# Side-chain swaps in a nanobody against an Nlp family regulator

An aspartate on a short helix offers a negative charge and hydrogen-bond acceptors amid the alanine, proline and glycine of this site. The target is an Nlp family transcriptional regulator from Magnetovibrionaceae, possibly one domain of it, and the binder is a 122-residue nanobody. All structures and binding changes here are computed, and none is measured.

Target: MAKQKDTHWWDVKAALGKKGISLSEVALRHGVSTAAIAKIKRVPNARLQSAIAEVLGAAPQDIWPSRYYVSSGRPVRPSTWLRKNNRTMRRAHVKKSEAA

Starting nanobody: QVQLQESGGGLVQAGGSLRLSCAAAGRTISEYNMGWFRQAPGKEREFVGTMLARGGSTYYADSVKGRFIISRDNAKNTVYLQMNSLKPEDTAVYYCAAYKRGFIPGLDAAYWGQGTQVTVSS

Numbering runs sequentially along each chain and follows no antibody scheme. Swapped residues always belong to the binder. Each trial builds on, and is compared with, the current lead, initially the starting nanobody.

## Trial 1: Leu52→Ser and Ile104→Glu

Leu52 in CDR2 rests against target Gln61, and Ile104 in CDR3 against target Ile63. Swapping both likely disfavors complex formation, and strongly. No reliable pose emerges. Two hydrophobic side chains become polar, and burying a glutamate against isoleucine is probably costly.

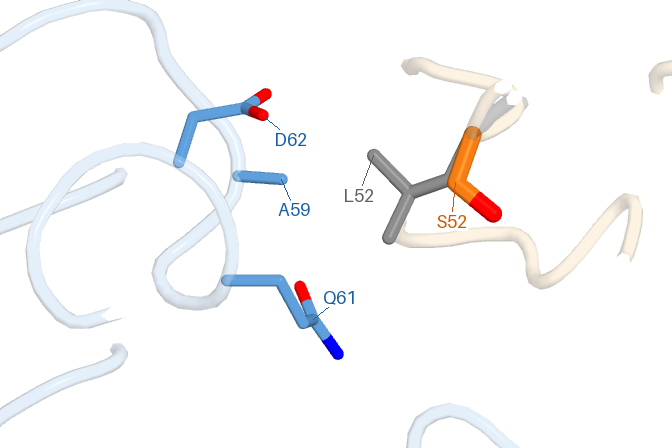
Leu52→Ser laid onto the earlier pose near target Ala59, Gln61 and Asp62, with the old side chain gray, the new one orange and target residues blue. The close-ups each come from a single predicted structure, whose polar contacts are dashed; only those that persist from model to model count as bonds in the text.

## Trial 2: Thr50→Ser and Ile104→Leu

Thr50 in CDR2 sits against target Ala59, while Ile104 meets target Ile63. Our model estimates that this pair diminishes binding. The pose is uncertain. Serine lacks a methyl group and leucine branches differently, so exact shape may matter at one or both positions.

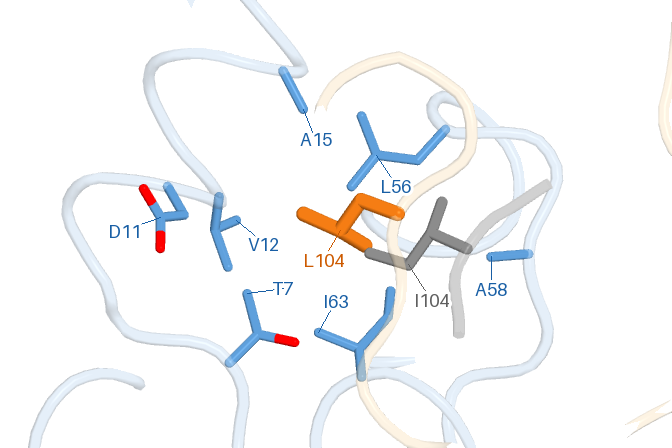
Ile104→Leu among target Val12, Ala15, Leu56 and Ile63.

## Trial 3: Phe103→Tyr and Pro105→Asp

In CDR3, Phe103 grazes target Asp62, and Pro105 brushes target Leu56 and Gly57. Here's what the swaps are predicted to do: they lower affinity. The complex has no dependable arrangement. Such light contacts explain little, though losing proline may loosen the loop.

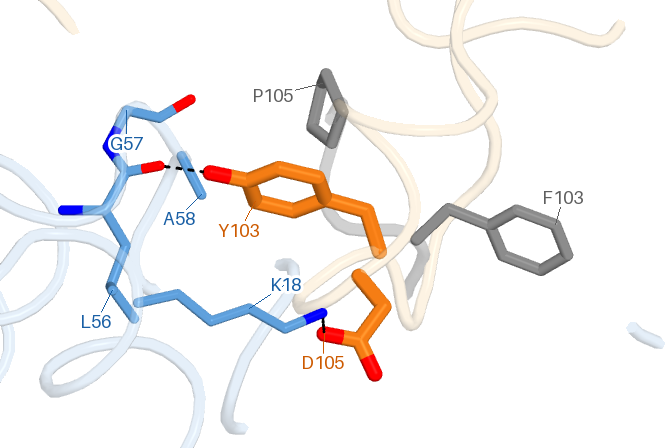
Phe103→Tyr and Pro105→Asp near target Lys18, Leu56 and Gly57.

## Trial 4: Thr50→Lys and Leu107→Ala

Thr50 contacts target Ala59, and Leu107 in CDR3 leans on target Ala15. After these swaps, predicted affinity is much lower. The model cannot place the binder with confidence. Lysine may fit poorly against a small nonpolar residue, and alanine gives up most of leucine's reach.

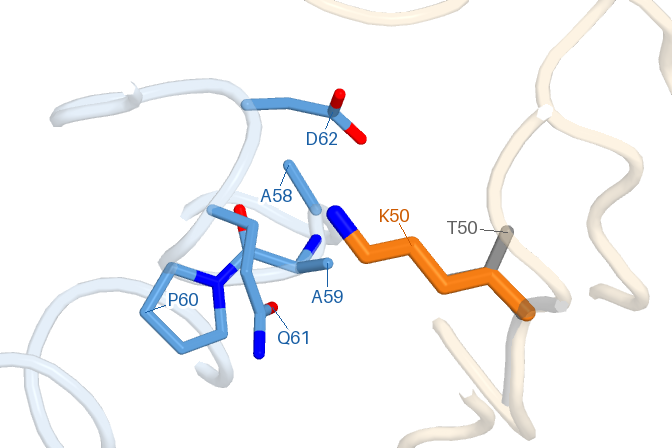
Thr50→Lys laid onto the earlier pose beside target Ala58, Ala59 and Asp62.

## Trial 5: Tyr59→Phe, Tyr99→Asn and Phe103→Leu

Tyr59 in CDR2 covers target Ala59 and Pro60, while Tyr99 and Phe103 in CDR3 only skim target Asp62. Together the swaps likely disfavor complex formation. No trustworthy pose results. Losing a hydroxyl at 59 or either CDR3 ring could be responsible.

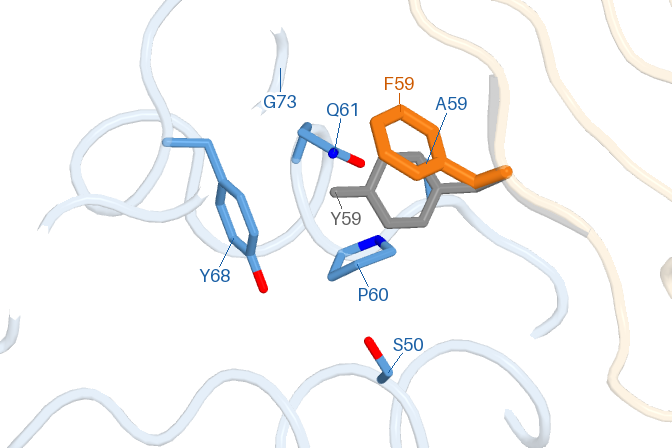
Tyr59→Phe laid onto the earlier pose near target Ala59, Pro60 and Gln61.

## Trial 6: Ser57→Thr and Leu107→Thr

Ser57 in CDR2 hydrogen-bonds to the backbone of target Gly73, and Leu107 touches target Ala15. Our model estimates that the two threonines sharply diminish binding. The pose is unresolved. Both trials that shorten Leu107 fare badly, suggesting that its nonpolar bulk matters, although neither isolates it.

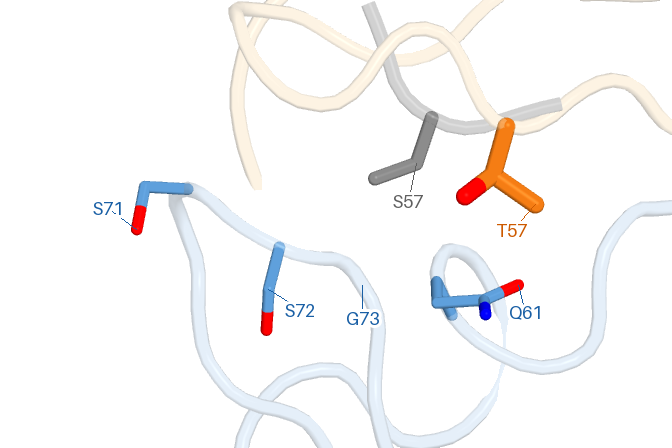
Ser57→Thr beside target Ser71, Ser72 and Gly73.

## Trial 7: Asn33→Leu and Gly106→Leu

Asn33 in CDR1 hydrogen-bonds to target Asp62, whereas Gly106 in CDR3 has no lasting contact. Here's what the leucines do in the model: they raise affinity greatly. Both carry forward into the current lead.

The pose shifts. Leu33 only grazes target Asp62, but Leu106 settles against target Gly57. Binder Arg101 gains a hydrogen bond to the backbone of target Tyr68 and contact with target Val70, and binder Phe103 meets target Lys3. Glycine leaves backbone exposed for a leucine to cover, which may explain some of the gain, but the two swaps cannot be credited separately.

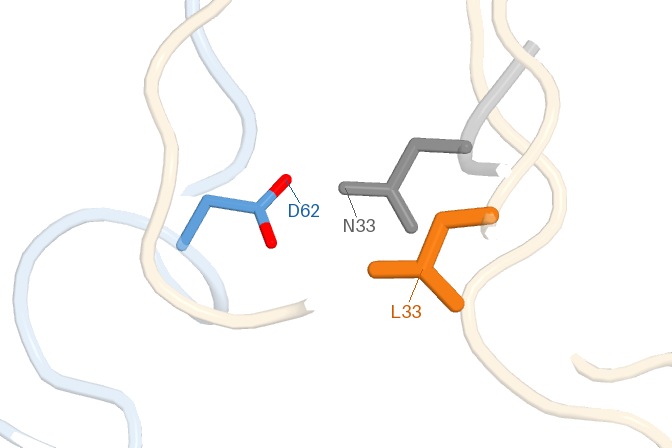
Asn33→Leu beside target Asp62.

## Trial 8: Thr28→Ser and Leu52→Tyr

Thr28 in CDR1 makes no consistent target contact, and Leu52 still lies against target Gln61. After the swaps, expected affinity is far lower. No credible pose appears. Tyrosine is the likelier cause because it sits at the interface, where its ring may not suit the present neighbors.

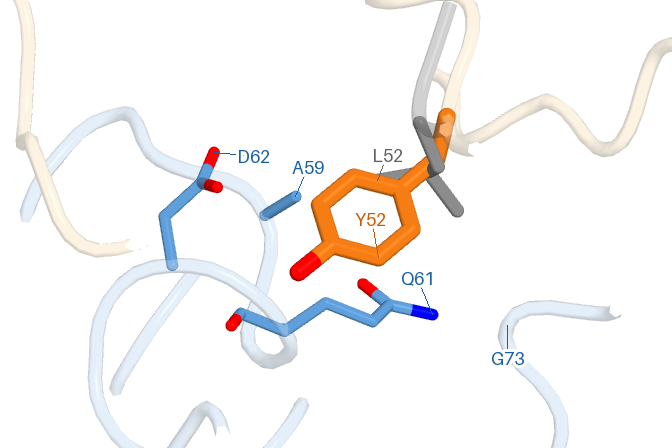
Leu52→Tyr near target Ala59, Gln61 and Asp62.

## Trial 9: Leu52→Asp, Ala53→Ser and Phe103→Trp

Leu52 contacts target Gln61, its CDR2 neighbor Ala53 contacts target Ser71, and Phe103 contacts target Lys3. This combination likely disfavors complex formation by a wide margin. The binder's placement is unclear. A carboxylate at 52 could repel target Asp62, and tryptophan needs more room than phenylalanine.

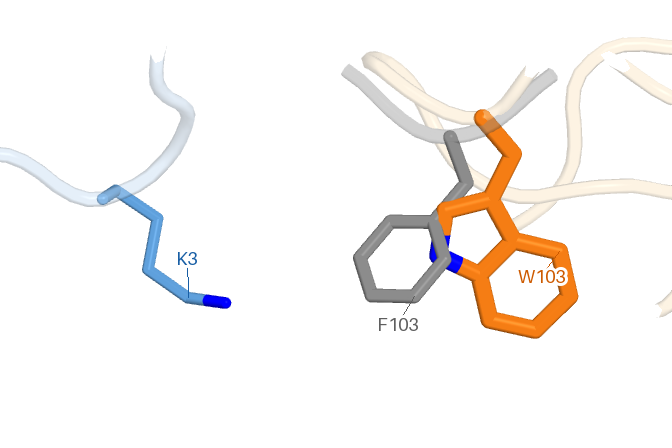
Phe103→Trp beside target Lys3.

## Trial 10: Leu52→Tyr, Asp108→Ser and Ala109→Ser

Leu52 touches target Gln61, while Asp108 and Ala109 in CDR3 have no steady partner on the target. Our model estimates that these swaps greatly diminish binding. The pose is again unreliable. Tyr52 is the only swap shared with trial 8, which adds to the suspicion that it fits this lead poorly.

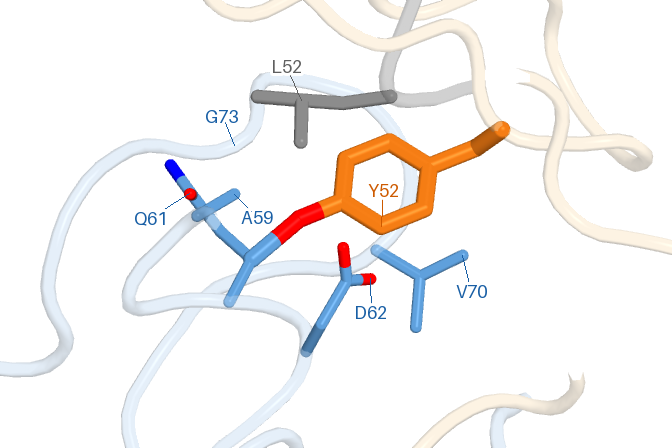
Leu52→Tyr near target Gln61, Asp62 and Val70.

## Trial 11: Leu52→Tyr and Asp108→Ser

Leu52, against target Gln61, and Asp108, without a regular contact, change while Ala109 stays. Here's the computed effect on this binder: affinity drops steeply. No firm pose is found. The loss in trial 10 therefore does not require Ser109.

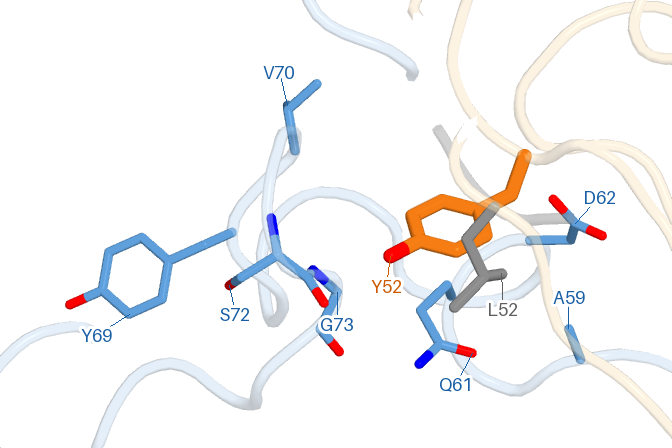
Leu52→Tyr near target Gln61, Asp62, Tyr69 and Ser72.

## Trial 12: Leu52→Phe, Ser57→Leu and Tyr99→Thr

Leu52 meets target Gln61. In the current lead, Ser57 hydrogen-bonds to the backbone of target Ser71 and Ser72, and Tyr99 both presses against and hydrogen-bonds to target Asp62. After all three swaps, modelled affinity is much lower. The pose is in doubt. Leucine's side chain cannot hydrogen-bond, and threonine is probably too short to replace tyrosine.

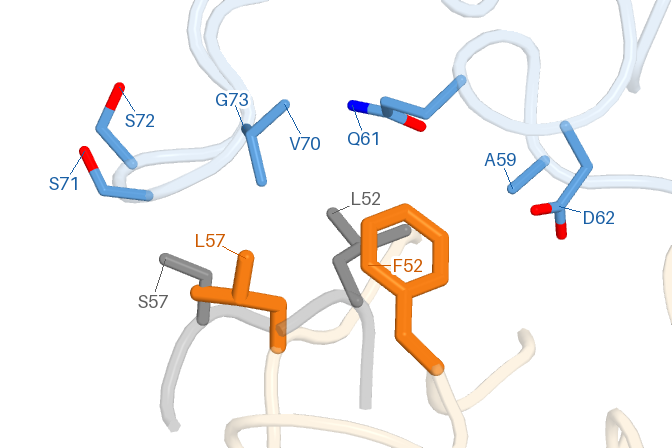
Leu52→Phe and Ser57→Leu near target Gln61, Asp62, Ser71 and Ser72.

## Trial 13: Ser57→Arg and Tyr59→Arg

Ser57 holds the backbone of target Ser71 and Ser72, and Tyr59 lies over target Ala59 and Pro60. The two arginines likely disfavor complex formation heavily.

The binder adopts a different pose. Arg57 contacts target Gln61 and Val70, while Arg59 touches target Ala59 and forms a salt bridge with target Asp62. That charge pair apparently cannot make up for the lost backbone hydrogen bonds and ring-on-proline packing.

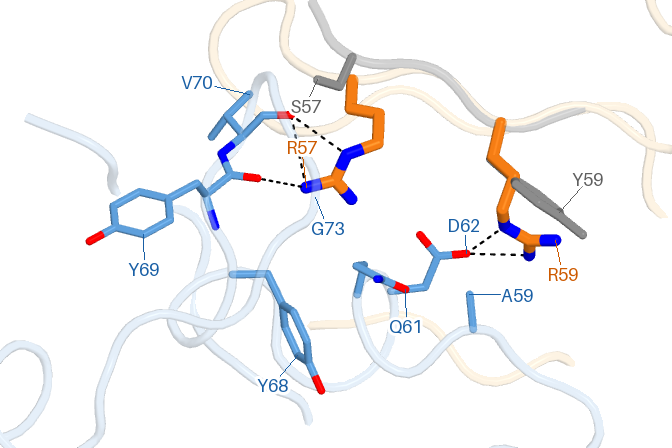
Ser57→Arg and Tyr59→Arg near target Ala59, Gln61, Asp62 and Val70, with the old binder laid onto the new pose.

## Trial 14: Leu52→His and Leu106→His

These leucines rest on target Gln61 and Gly57, respectively. Our model estimates that the histidines diminish binding severely. No convincing pose forms. A flat, polar imidazole may be a poor substitute for leucine at either contact.

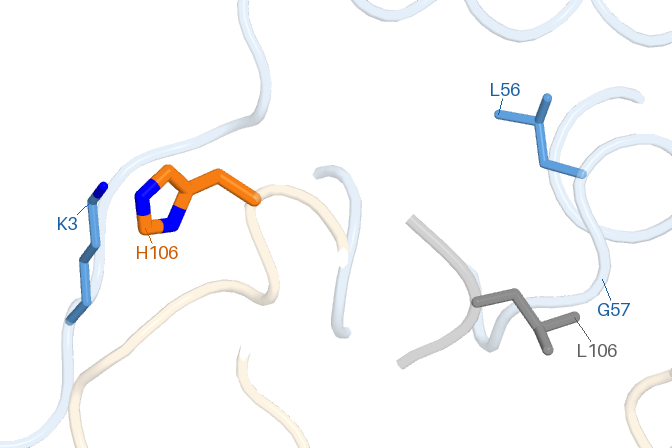
Leu106→His laid onto the earlier pose near target Lys3, Leu56 and Gly57.

## Trial 15: Thr28→Ser, Leu33→Asn and Leu52→Tyr

Thr28 has no stable contact, Leu33 brushes target Asp62, and Leu52 lies against target Gln61. Here's what the three swaps are predicted to do: they raise affinity. All enter the current lead, alongside Leu106.

Tyr52 packs against target Gln61 and Asp62 and hydrogen-bonds to the latter. Ser28 has no steady contact, and the restored Asn33 only grazes that aspartate. Three interactions disappear: binder Ser57 with the backbone of target Ser72, binder Arg101 with the backbone of target Tyr68, and binder Phe103 with target Lys3.

This design differs from trial 8 only at position 33, so that residue separates a large predicted loss from a gain. Asparagine may give the tyrosine room, or more polar surroundings, to reach the carboxylate.

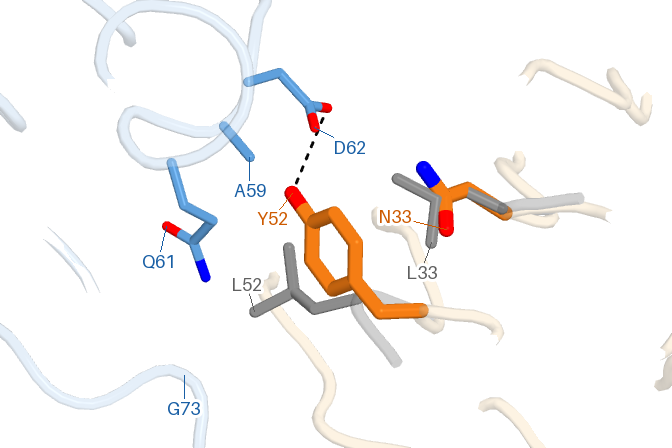
Leu52→Tyr and Leu33→Asn near target Gln61 and Asp62.

## Trial 16: Arg101→Gln and Ala109→Ser

In CDR3, Arg101 lies against target Gln4, and Ala109 makes no sustained contact. After these swaps, predicted affinity is higher, and both join the current lead.

Gln101 keeps the contact with target Gln4, and Ser109 gains none, so contacts do not explain the result. Removing a positive charge near the target's lysine-rich N-terminus might help, but that swap is not tested alone.

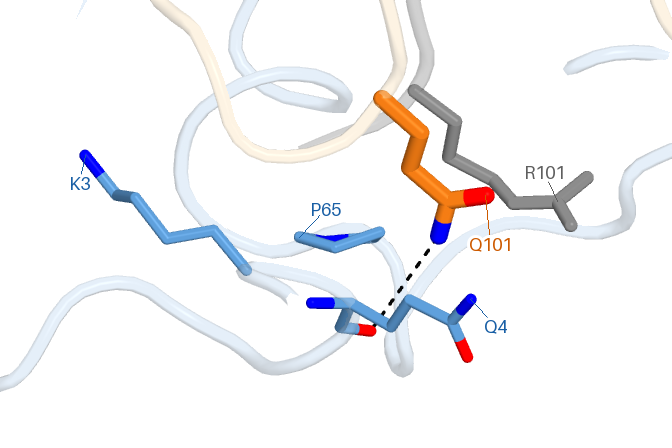
Arg101→Gln near target Lys3, Gln4 and Pro65.

## Trial 17: Tyr99→Glu and Gly102→Ala

Tyr99 packs against and hydrogen-bonds to target Asp62, while Gly102 in CDR3 now has no persistent contact. The pair likely disfavors complex formation strongly. The model settles on no clear pose, and the lead stands. Glutamate probably sets like charges together, and alanine may restrict the loop's backbone.

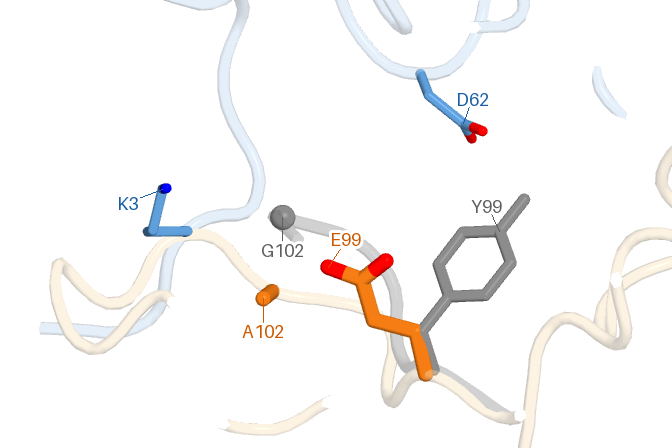
Tyr99→Glu and Gly102→Ala laid onto the earlier pose near target Lys3 and Asp62.

## The resulting design

The best design overall comes from trial 16. It carries Thr28→Ser, Leu52→Tyr, Arg101→Gln, Gly106→Leu and Ala109→Ser, with position 33 back at asparagine. It is predicted to bind far better than the start, with a confidently modelled interface.

Final nanobody: QVQLQESGGGLVQAGGSLRLSCAAAGRSISEYNMGWFRQAPGKEREFVGTMYARGGSTYYADSVKGRFIISRDNAKNTVYLQMNSLKPEDTAVYYCAAYKQGFIPLLDSAYWGQGTQVTVSS

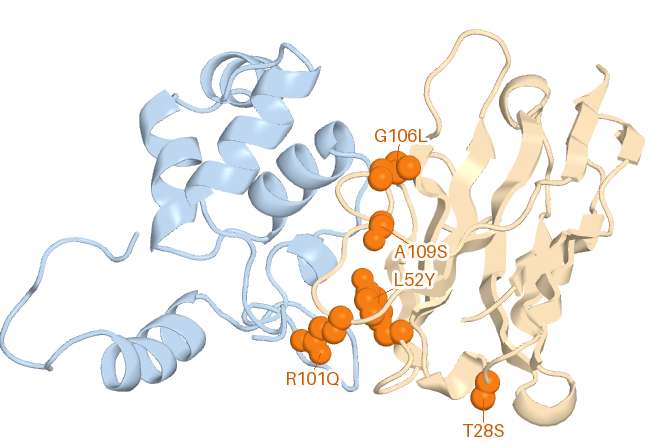
The whole final complex, with the target pale blue, the binder pale orange and side chains that differ from the start as orange spheres.

## What this target wants

The predictions favor neutral hydrogen-bond donors around target Asp62, supplied by binder Tyr52 and Tyr99. Tyr52 is favored only with Asn33, and every trial pairing it with Leu33 scores a large predicted loss.

Nonpolar packing surrounds these bonds. Binder Phe47 covers target Gly57 to Ala59, and binder Tyr59 covers target Ala59 to Gln61. In CDR3, the favored side chains are aliphatic: Ile104 on target Asp62 and Ile63, Leu106 on target Gly57, and Leu107 on target Ala15 and Leu56.

At the rim, the favored design keeps a small Ser57 against target Ser72, Arg54 against target Val70 and a neutral Gln101 against target Gln4. Its framework Glu44 forms a salt bridge with target Lys19, while the binder's own Asp62 remains near the like-charged target Glu54.

Since every trial combines swaps, the cautions for single positions are inferences. The predictions argue against acidic residues at binder positions 52, 99 and 104, shorter side chains at 107, histidine at 106, replacing Thr50, and trading Ser57 and Tyr59 for arginines, even when a salt bridge results.